# Interface chemistry of a minibinder against an acyl-CoA dehydrogenase family protein

The starting design was a helical minibinder of 63 residues that laid its first two helices against a helical surface of an acyl-CoA dehydrogenase family protein from *Alistipes shahii*.

Starting design: QKEEEEIIVIMSFFLRDIAGEVGGDERLLRKIVKAFIKEFKDDEYLTYVIKAAADEILEELKQ

Target: MYEGTSQLQVVAAINAVTKGTFLEQIKTYEAADYAPEMCAVKSKLTDLRVRFEEMVARVETLEKERSGYKDFHARRLVETAGHIIITYLLARQAGESAEYIDSARIYCKLAESKVAEAYNYLMHSDVEDVDLFKKVGQEETIG

Here is the predicted structure of the unmutated complex.
């Protein structure tokens, strides 16, 4: 039984991140219209998209300096995009059913918290962290 | 839409991680799953993949 995401799924996920697939989808949702009750959620989602773009840009820049930096942050990038997409899906449903209004608001706060954590760690990391993490001998099991 | 299926399949595997993030709040998790299904209701494959992942996770939460 796999623990969490398998190796093949992590590889597929990071390729989608670096190709811009997640960002393209997020921007598609961002361009849509939402119920007035989602105005605050939409504003927060836009801020999170900007943070996601900054995280991707840093990873792509440092990957050129040190191979493996992208893979080191792969889960953080995919989870950030996932939290944004889930919040958008709930916000889209809030326009058809009021029961989704509070769920979108609640999840948006969770997404803000999780993205802030991933963003802060990634933006303070550097290429040396890849080697240091492997040297300490505690590797995250991917598959 | 061209790579939307790829994203949703990947996200179906992350549903387990998301369930942990919501702290086992079954009501919120069910609404997330319903939002996925409603978004892609016209795609039989994506609906099947999402439902299979969700059923497994929700059953494990009962245990």
């Amino acid at each position: 039984m796999y623990e969490g995401t398998s190796q093949l799924q992590v590889v597929a996920a990071i390729n989608a991140v670096t190709k811009g697939t997640f960002l393209e989808q997020i921007k598609t949702y961002e361009a849509a219209d939402y119920a007035p009750e989602m105005c605050a959620v939409k504003s927060k989602l836009t801020d999170l998209r900007v943070r996601f773009e900054e995280m991707v840009a840093r990873v792509e820049t440092l990957e050129k300096e040190r191979s493996g930096y992208k893979d080191f942050h792969a889960r953080r990038l995919v989870e950030t995009a996932g939290h944004i997409i889930i919040t958008y899906l709930l916000a889209r449903q809030a326009g058809e059913s009021a029961e989704y209004i509070d769920s979108a608001r609640i999840y948006c706060k969770l997404a803000e918290s999780k993205v802030a954590e991933a963003y802060n760690y990634l933006m303070h990391s550097d290429v040396e962290d890849v080697d240091l993490f492997k040297k300490v001998g505690q590797e995250e099991t991917i598959g | 839409q061209k790579e939307e299926e790829e994203i949703i399949v990947i996200m179906s595997f992350f549903l387990r991680d998301i369930a942990g993030e919501v702290g086992g709040d079954e009501r919120l998790l069910r609404k997330i799953v319903k939002a996925f299904i409603k978004e892609f209701k016209d795609d039989e494959y994506l609906t099947y993949v999402i439902k299979a992942a969700a059923d497994e996770i929700l059953e494990e939460l009962k245990q």

Binder Ile10, Ile18, Ile32 and Phe36 covered a hydrophobic stretch that included target Phe22, Ile86, Leu89 and Tyr107, flanked by salt bridges. All structures and shifts in binding described here were computed, not measured. Each candidate was made from the parent sequence, the best design so far, and its changes were kept only after a predicted gain. Below, residues are the binder's unless assigned to the target.

## The margins of the hydrophobic stretch

The first candidate was Glu4→His + Phe13→Tyr + Leu28→Met. The original residues grazed target Gln25 and touched target Gln9 and Ser103, respectively. The modelled interaction got stronger, and the changes were kept. His4 hydrogen-bonded to target Gln25, Tyr13 preserved its contact, and the longer Met28 also reached target Ile106. Either addition could have helped.

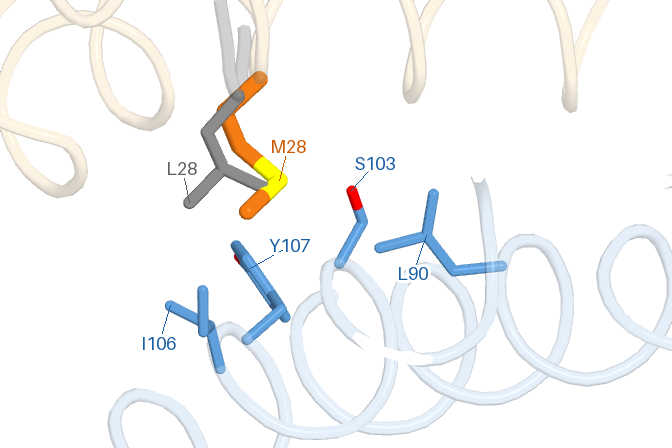
Leu28→Met near target Ser103 and Ile106, with the old side chain gray, the new orange and target residues blue. Only one of the repeated predictions is pictured each time, with dashes for its possible hydrogen bonds; the discussion ignores those that don't recur across predictions.

Lys31→Trp + Lys34→Phe replaced one lysine hydrogen-bonded to target Glu99 and Ser103 and another that brushed target Tyr100. This was a poorer predicted binder. Trp31 lay against the same neighbours without the hydrogen bonds, and aromatic bulk apparently offered little in return.

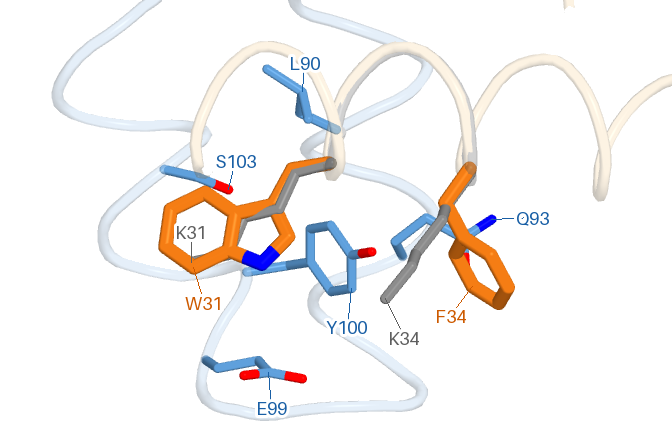
Lys31→Trp + Lys34→Phe near target Glu99, Tyr100 and Ser103.

Glu21→Asp + Val22→Thr + Lys34→Asn altered a salt bridge to target Lys114, a contact with target Tyr107 and a marginal one with target Tyr100. Predicted to improve binding, it became the parent sequence. Asp21 kept the bridge and added a hydrogen bond to target His83, suggesting that the shorter acid fitted better.

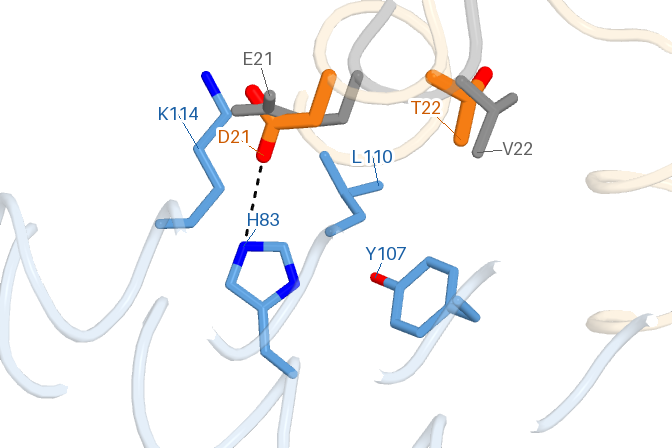
Glu21→Asp + Val22→Thr beside target His83, Tyr107 and Lys114.

In Val9→Ile + Phe14→Trp + Phe40→Tyr, the valine had lacked a steady partner, Phe14 had touched target Glu79, and Phe40 had skimmed target Tyr29. The result was a predicted loss. Trp14 met target Val78 and Gly82, and Tyr40 hydrogen-bonded to target Tyr29, but His4 and Ile7 lost contacts, perhaps because helix 1 accommodated the added bulk poorly.

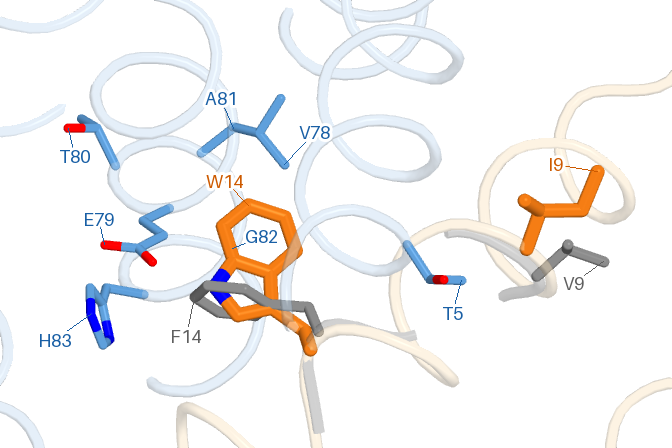
Val9→Ile + Phe14→Trp with target Thr5, Val78, Glu79 and Gly82.

## Helix 2 and the surface around target Ser103

Asp21→Thr + Lys31→Tyr + Leu61→Gly removed the salt-bridge partners of target Lys114 and Glu99, and a leucine touching target Tyr2. By the model, this candidate was less likely to bind. Thr21 and Tyr31 stayed in contact, while Gly61 did not. Losing both charge pairs probably mattered, and glycine may also have loosened helix 3.

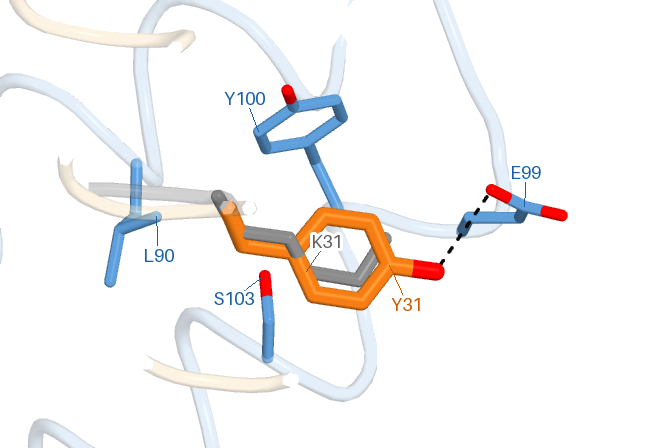
Lys31→Tyr beside target Glu99, Tyr100 and Ser103.

Next came Glu6→Ser + Met28→Gln + Lys38→Arg. Glu6 had paired with target Lys19, Met28 had covered target Ser103, Ile106 and Tyr107, and Lys38 had touched target Gln93. The modelled interaction weakened. Gln28 and Arg38 hydrogen-bonded to target Ser103 and Tyr100, which seemingly did not repay the lost nonpolar contact and salt bridges.

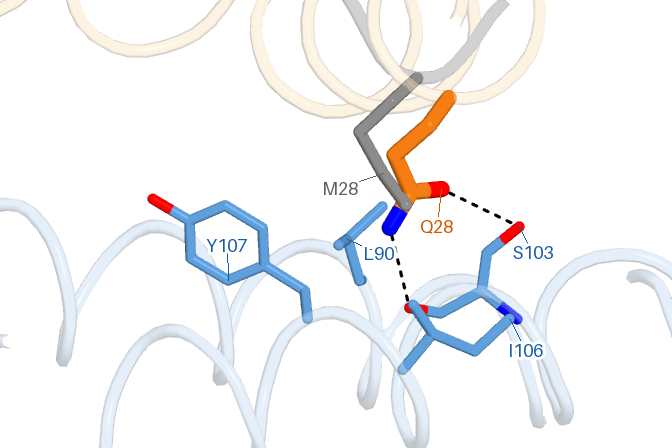
Met28→Gln near target Ser103, Ile106 and Tyr107.

Tyr13→Pro + Lys31→Glu + Leu61→Asn changed residues that contacted target Gln9, Glu99 and Tyr2, respectively. A large predicted loss followed. Pro13 lacked the tyrosine's backbone hydrogen bond to target Thr5, and Glu31 sat near the like charge of target Glu99. Helix distortion and repulsion were both plausible causes.

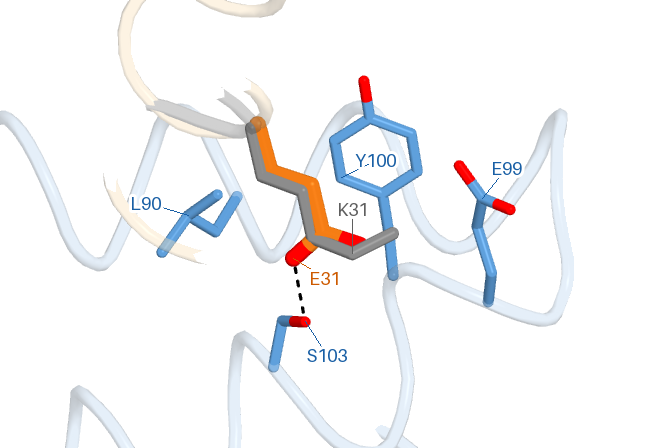
Lys31→Glu with target Glu99, Tyr100 and Ser103.

## Helix 1 and the surface around target Phe22 and Gly82

Phe14→Trp + Ile18→Ala exchanged side chains resting against target Glu79 and Ile86. This was a better predicted binder and was carried forward. Trp14 contacted target Phe22, Ala81, Gly82 and Ile85 and hydrogen-bonded to the backbone of target Val78. Since the same tryptophan had accompanied a loss when Ile18 was present, alanine may have made room for the ring, although the other changes differed too.

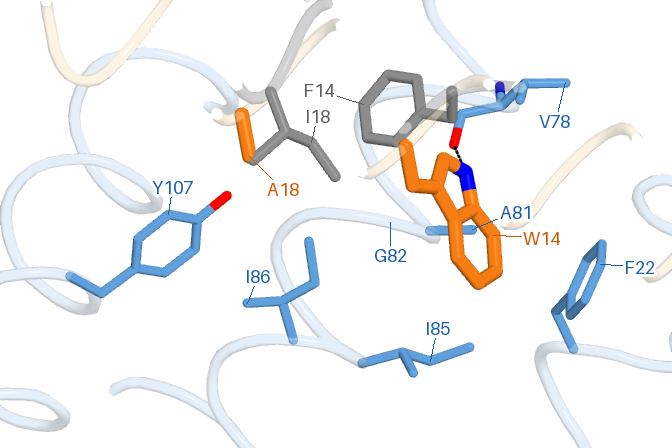
Phe14→Trp + Ile18→Ala among target Phe22, Val78, Gly82 and Ile86.

Ile10→Val + Ala18→Ser + Phe40→Met altered an isoleucine lying against target Ala13 and Phe22, plus two marginal contacts. It was predicted to impair binding severely. The binder shifted, Val10 no longer reached target Ala13, and Trp14 lost its bond to target Val78. A smaller residue at 10 or a polar one at 18 may have unseated helix 1.

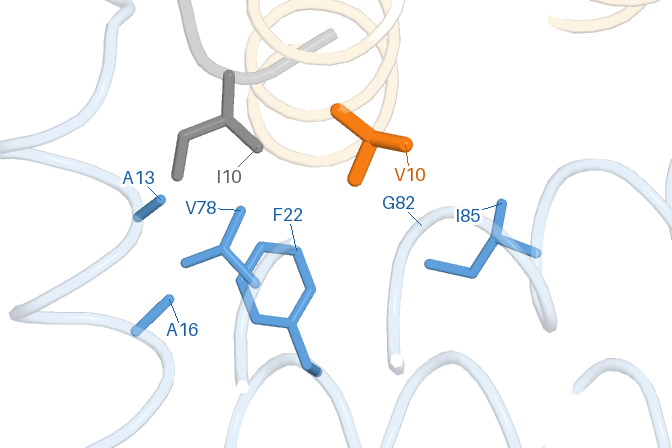
Ile10→Val near target Ala13, Phe22 and Gly82.

Of the residues replaced in Leu15→Ile + Asp17→Lys + Ala53→Thr, only Asp17 had a steady contact, with the similarly charged target Glu79. The candidate gave a predicted gain and became the parent sequence. Lys17 touched the same glutamate while the other two remained off the interface, so relief of repulsion was the likeliest explanation.

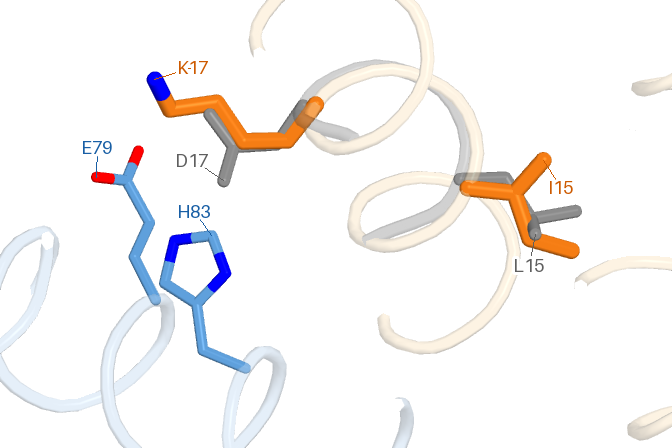
Leu15→Ile + Asp17→Lys with target Glu79 and His83.

Ile10→Leu + Met11→Ile + Ala54→Gln revisited the contact with target Ala13 and Phe22, along with two positions lacking steady partners. Predicted binding was about the same, so the parent sequence stood. Leu10 kept both contacts, consistent with its similar size and hydrophobicity.

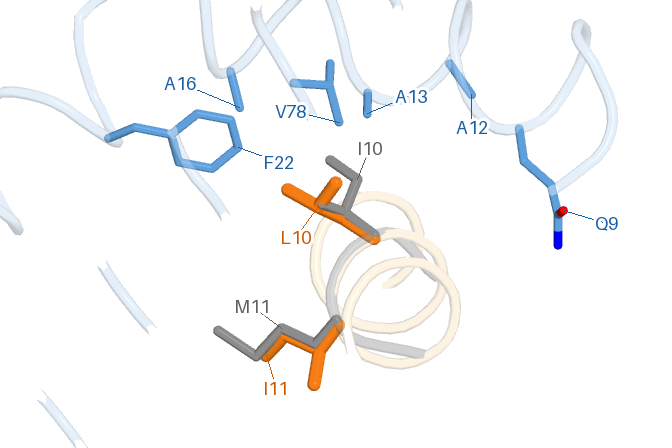
Ile10→Leu + Met11→Ile near target Ala13 and Phe22.

Ile10→Gln + Trp14→His replaced two residues that shared target Phe22. The modelled interaction became far weaker. Both still touched that ring, but contacts with target Ala13, Ala81 and Ile85 disappeared, as did the bond to target Val78. The more polar pair presumably covered this nonpolar patch poorly.

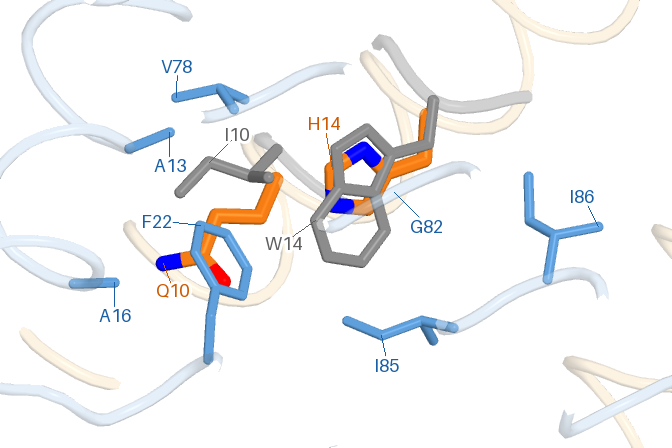
Ile10→Gln + Trp14→His beside target Phe22, Val78 and Gly82.

## Across both helices, from target Leu89 to Ala13

In Ile10→Thr + Ala35→Arg + Glu39→Ala, the isoleucine had met target Ala13 and Phe22, Ala35 had touched target Leu89, and Glu39 had bonded to target Tyr29 and Arg92. The predicted loss was large. Thr10 kept only target Phe22, while Arg35 gained contacts but approached target Arg92, now deprived of its salt bridge. Repulsion and reduced hydrophobic cover may both have contributed.

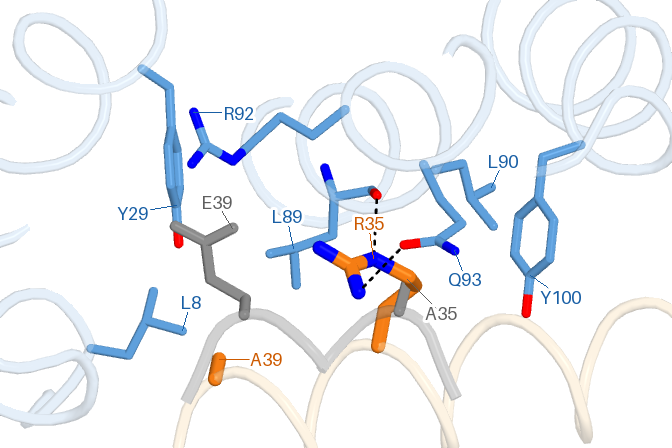
Ala35→Arg + Glu39→Ala near target Tyr29, Leu89 and Arg92.

Glu3→Asn + Lys31→Val removed a glutamate grazing target Lys19 and Thr21 and the lysine paired with target Glu99. Modelled binding was essentially unchanged, and neither change was kept. Val31 still touched target Glu99 and Tyr100, suggesting that this salt bridge was dispensable.

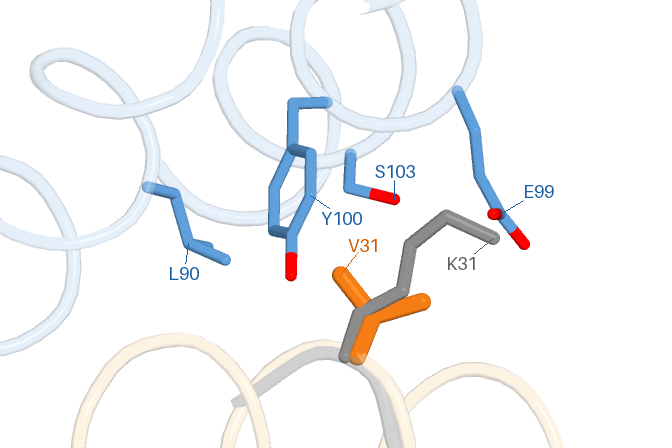
Lys31→Val beside target Glu99 and Tyr100.

Lys17→Met + Met28→Asp + Ala35→Trp changed residues lying against target Glu79, Ile106 and Leu89, respectively. By the model, the candidate was much less likely to bind. The binder moved, with Trp35 reaching target Phe22 and Tyr29, Asp28 nearly detached, and Asp21 parted from target Lys114. Bulk at 35 or charge at 28 could have displaced it.

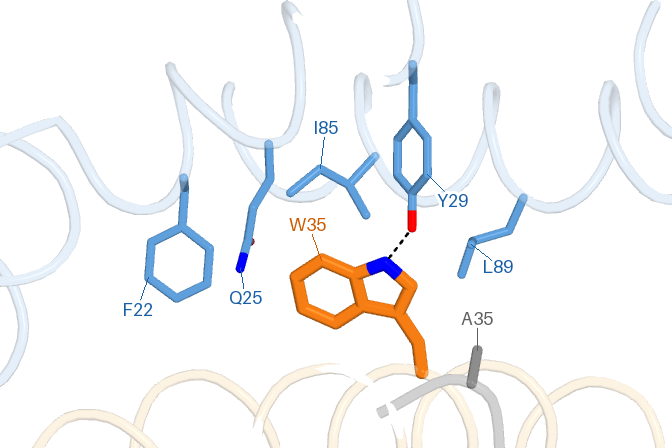
Ala35→Trp near target Phe22, Tyr29 and Leu89, with the old binder superimposed on the new pose.

Before Glu6→Phe + Ile32→Tyr + Lys38→His, Glu6 touched target Ala12, Ile32 sat among target Ile86, Leu90 and Tyr107, and Lys38 met target Gln93. This was a far poorer predicted binder. Phe6 reached target Ala16, Tyr32 kept the same neighbours, and His38 added hydrogen bonds. The contacts did not explain the loss, though crowding at 32 was possible.

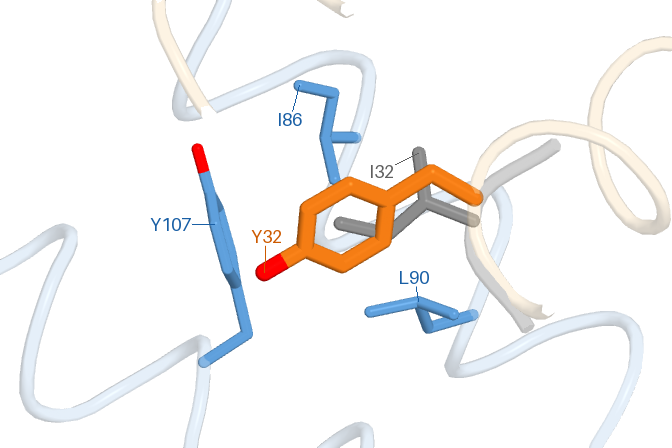
Ile32→Tyr among target Ile86, Leu90 and Tyr107.

Ile10→Leu + Glu44→Pro changed the neighbour of target Ala13 and Phe22 and a residue outside the interface. Predicted binding held roughly level, and the parent sequence remained. Leu10 traded target Phe22 for target Val17, apparently an even hydrophobic exchange.

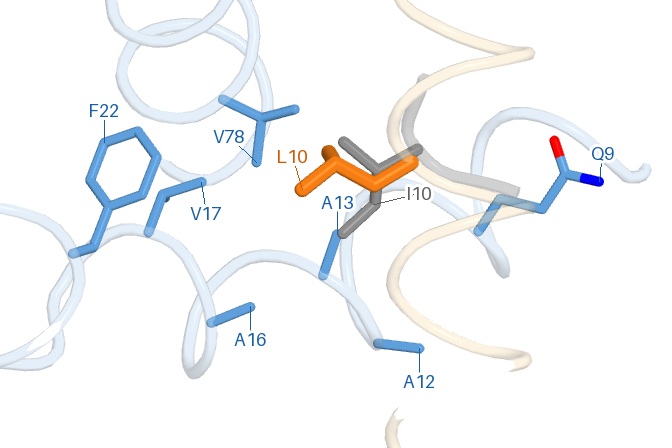
Ile10→Leu with target Ala13, Val17 and Phe22.

## The interface as a whole

The best design, a far better predicted binder than the start, had a confidently modelled interface. It carried Glu4→His + Phe13→Tyr + Phe14→Trp + Leu15→Ile + Asp17→Lys + Ile18→Ala + Glu21→Asp + Val22→Thr + Leu28→Met + Lys34→Asn + Ala53→Thr.

Final design: QKEHEEIIVIMSYWIRKAAGDTGGDERMLRKIVNAFIKEFKDDEYLTYVIKATADEILEELKQ

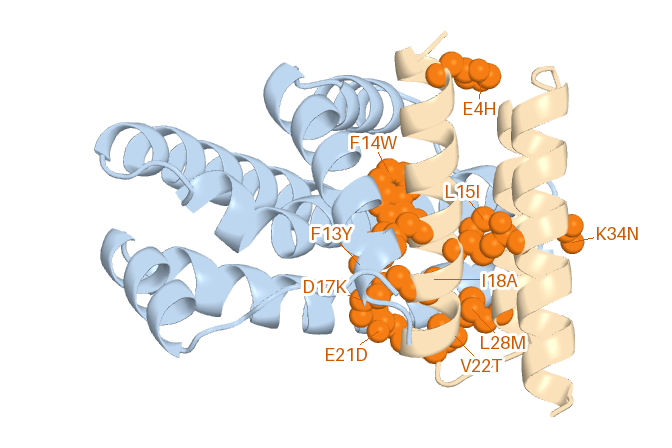
The final complex, with the target pale blue, the binder pale orange and side chains that differ from the start as orange spheres.

Because changes came in groups, preferences at single positions remained inferences. On helix 1, the predictions favored isoleucine or leucine at 10, tryptophan at 14 together with alanine at 18, lysine over an acid at 17, and aspartate at 21 beside target His83 and Lys114. On helix 2, they favored methionine at 28 and isoleucine at 32 against the nonpolar surface around target Tyr107, a small residue at 35, and glutamate at 39 facing target Arg92. Position 31 tolerated valine as well as lysine. The predictions disfavored smaller or polar replacements at 10 and 14, polar ones at 28, aromatics at 31 and 32, bulk at 35, proline within helix 1, and like charges beside target Glu79, Arg92 or Glu99.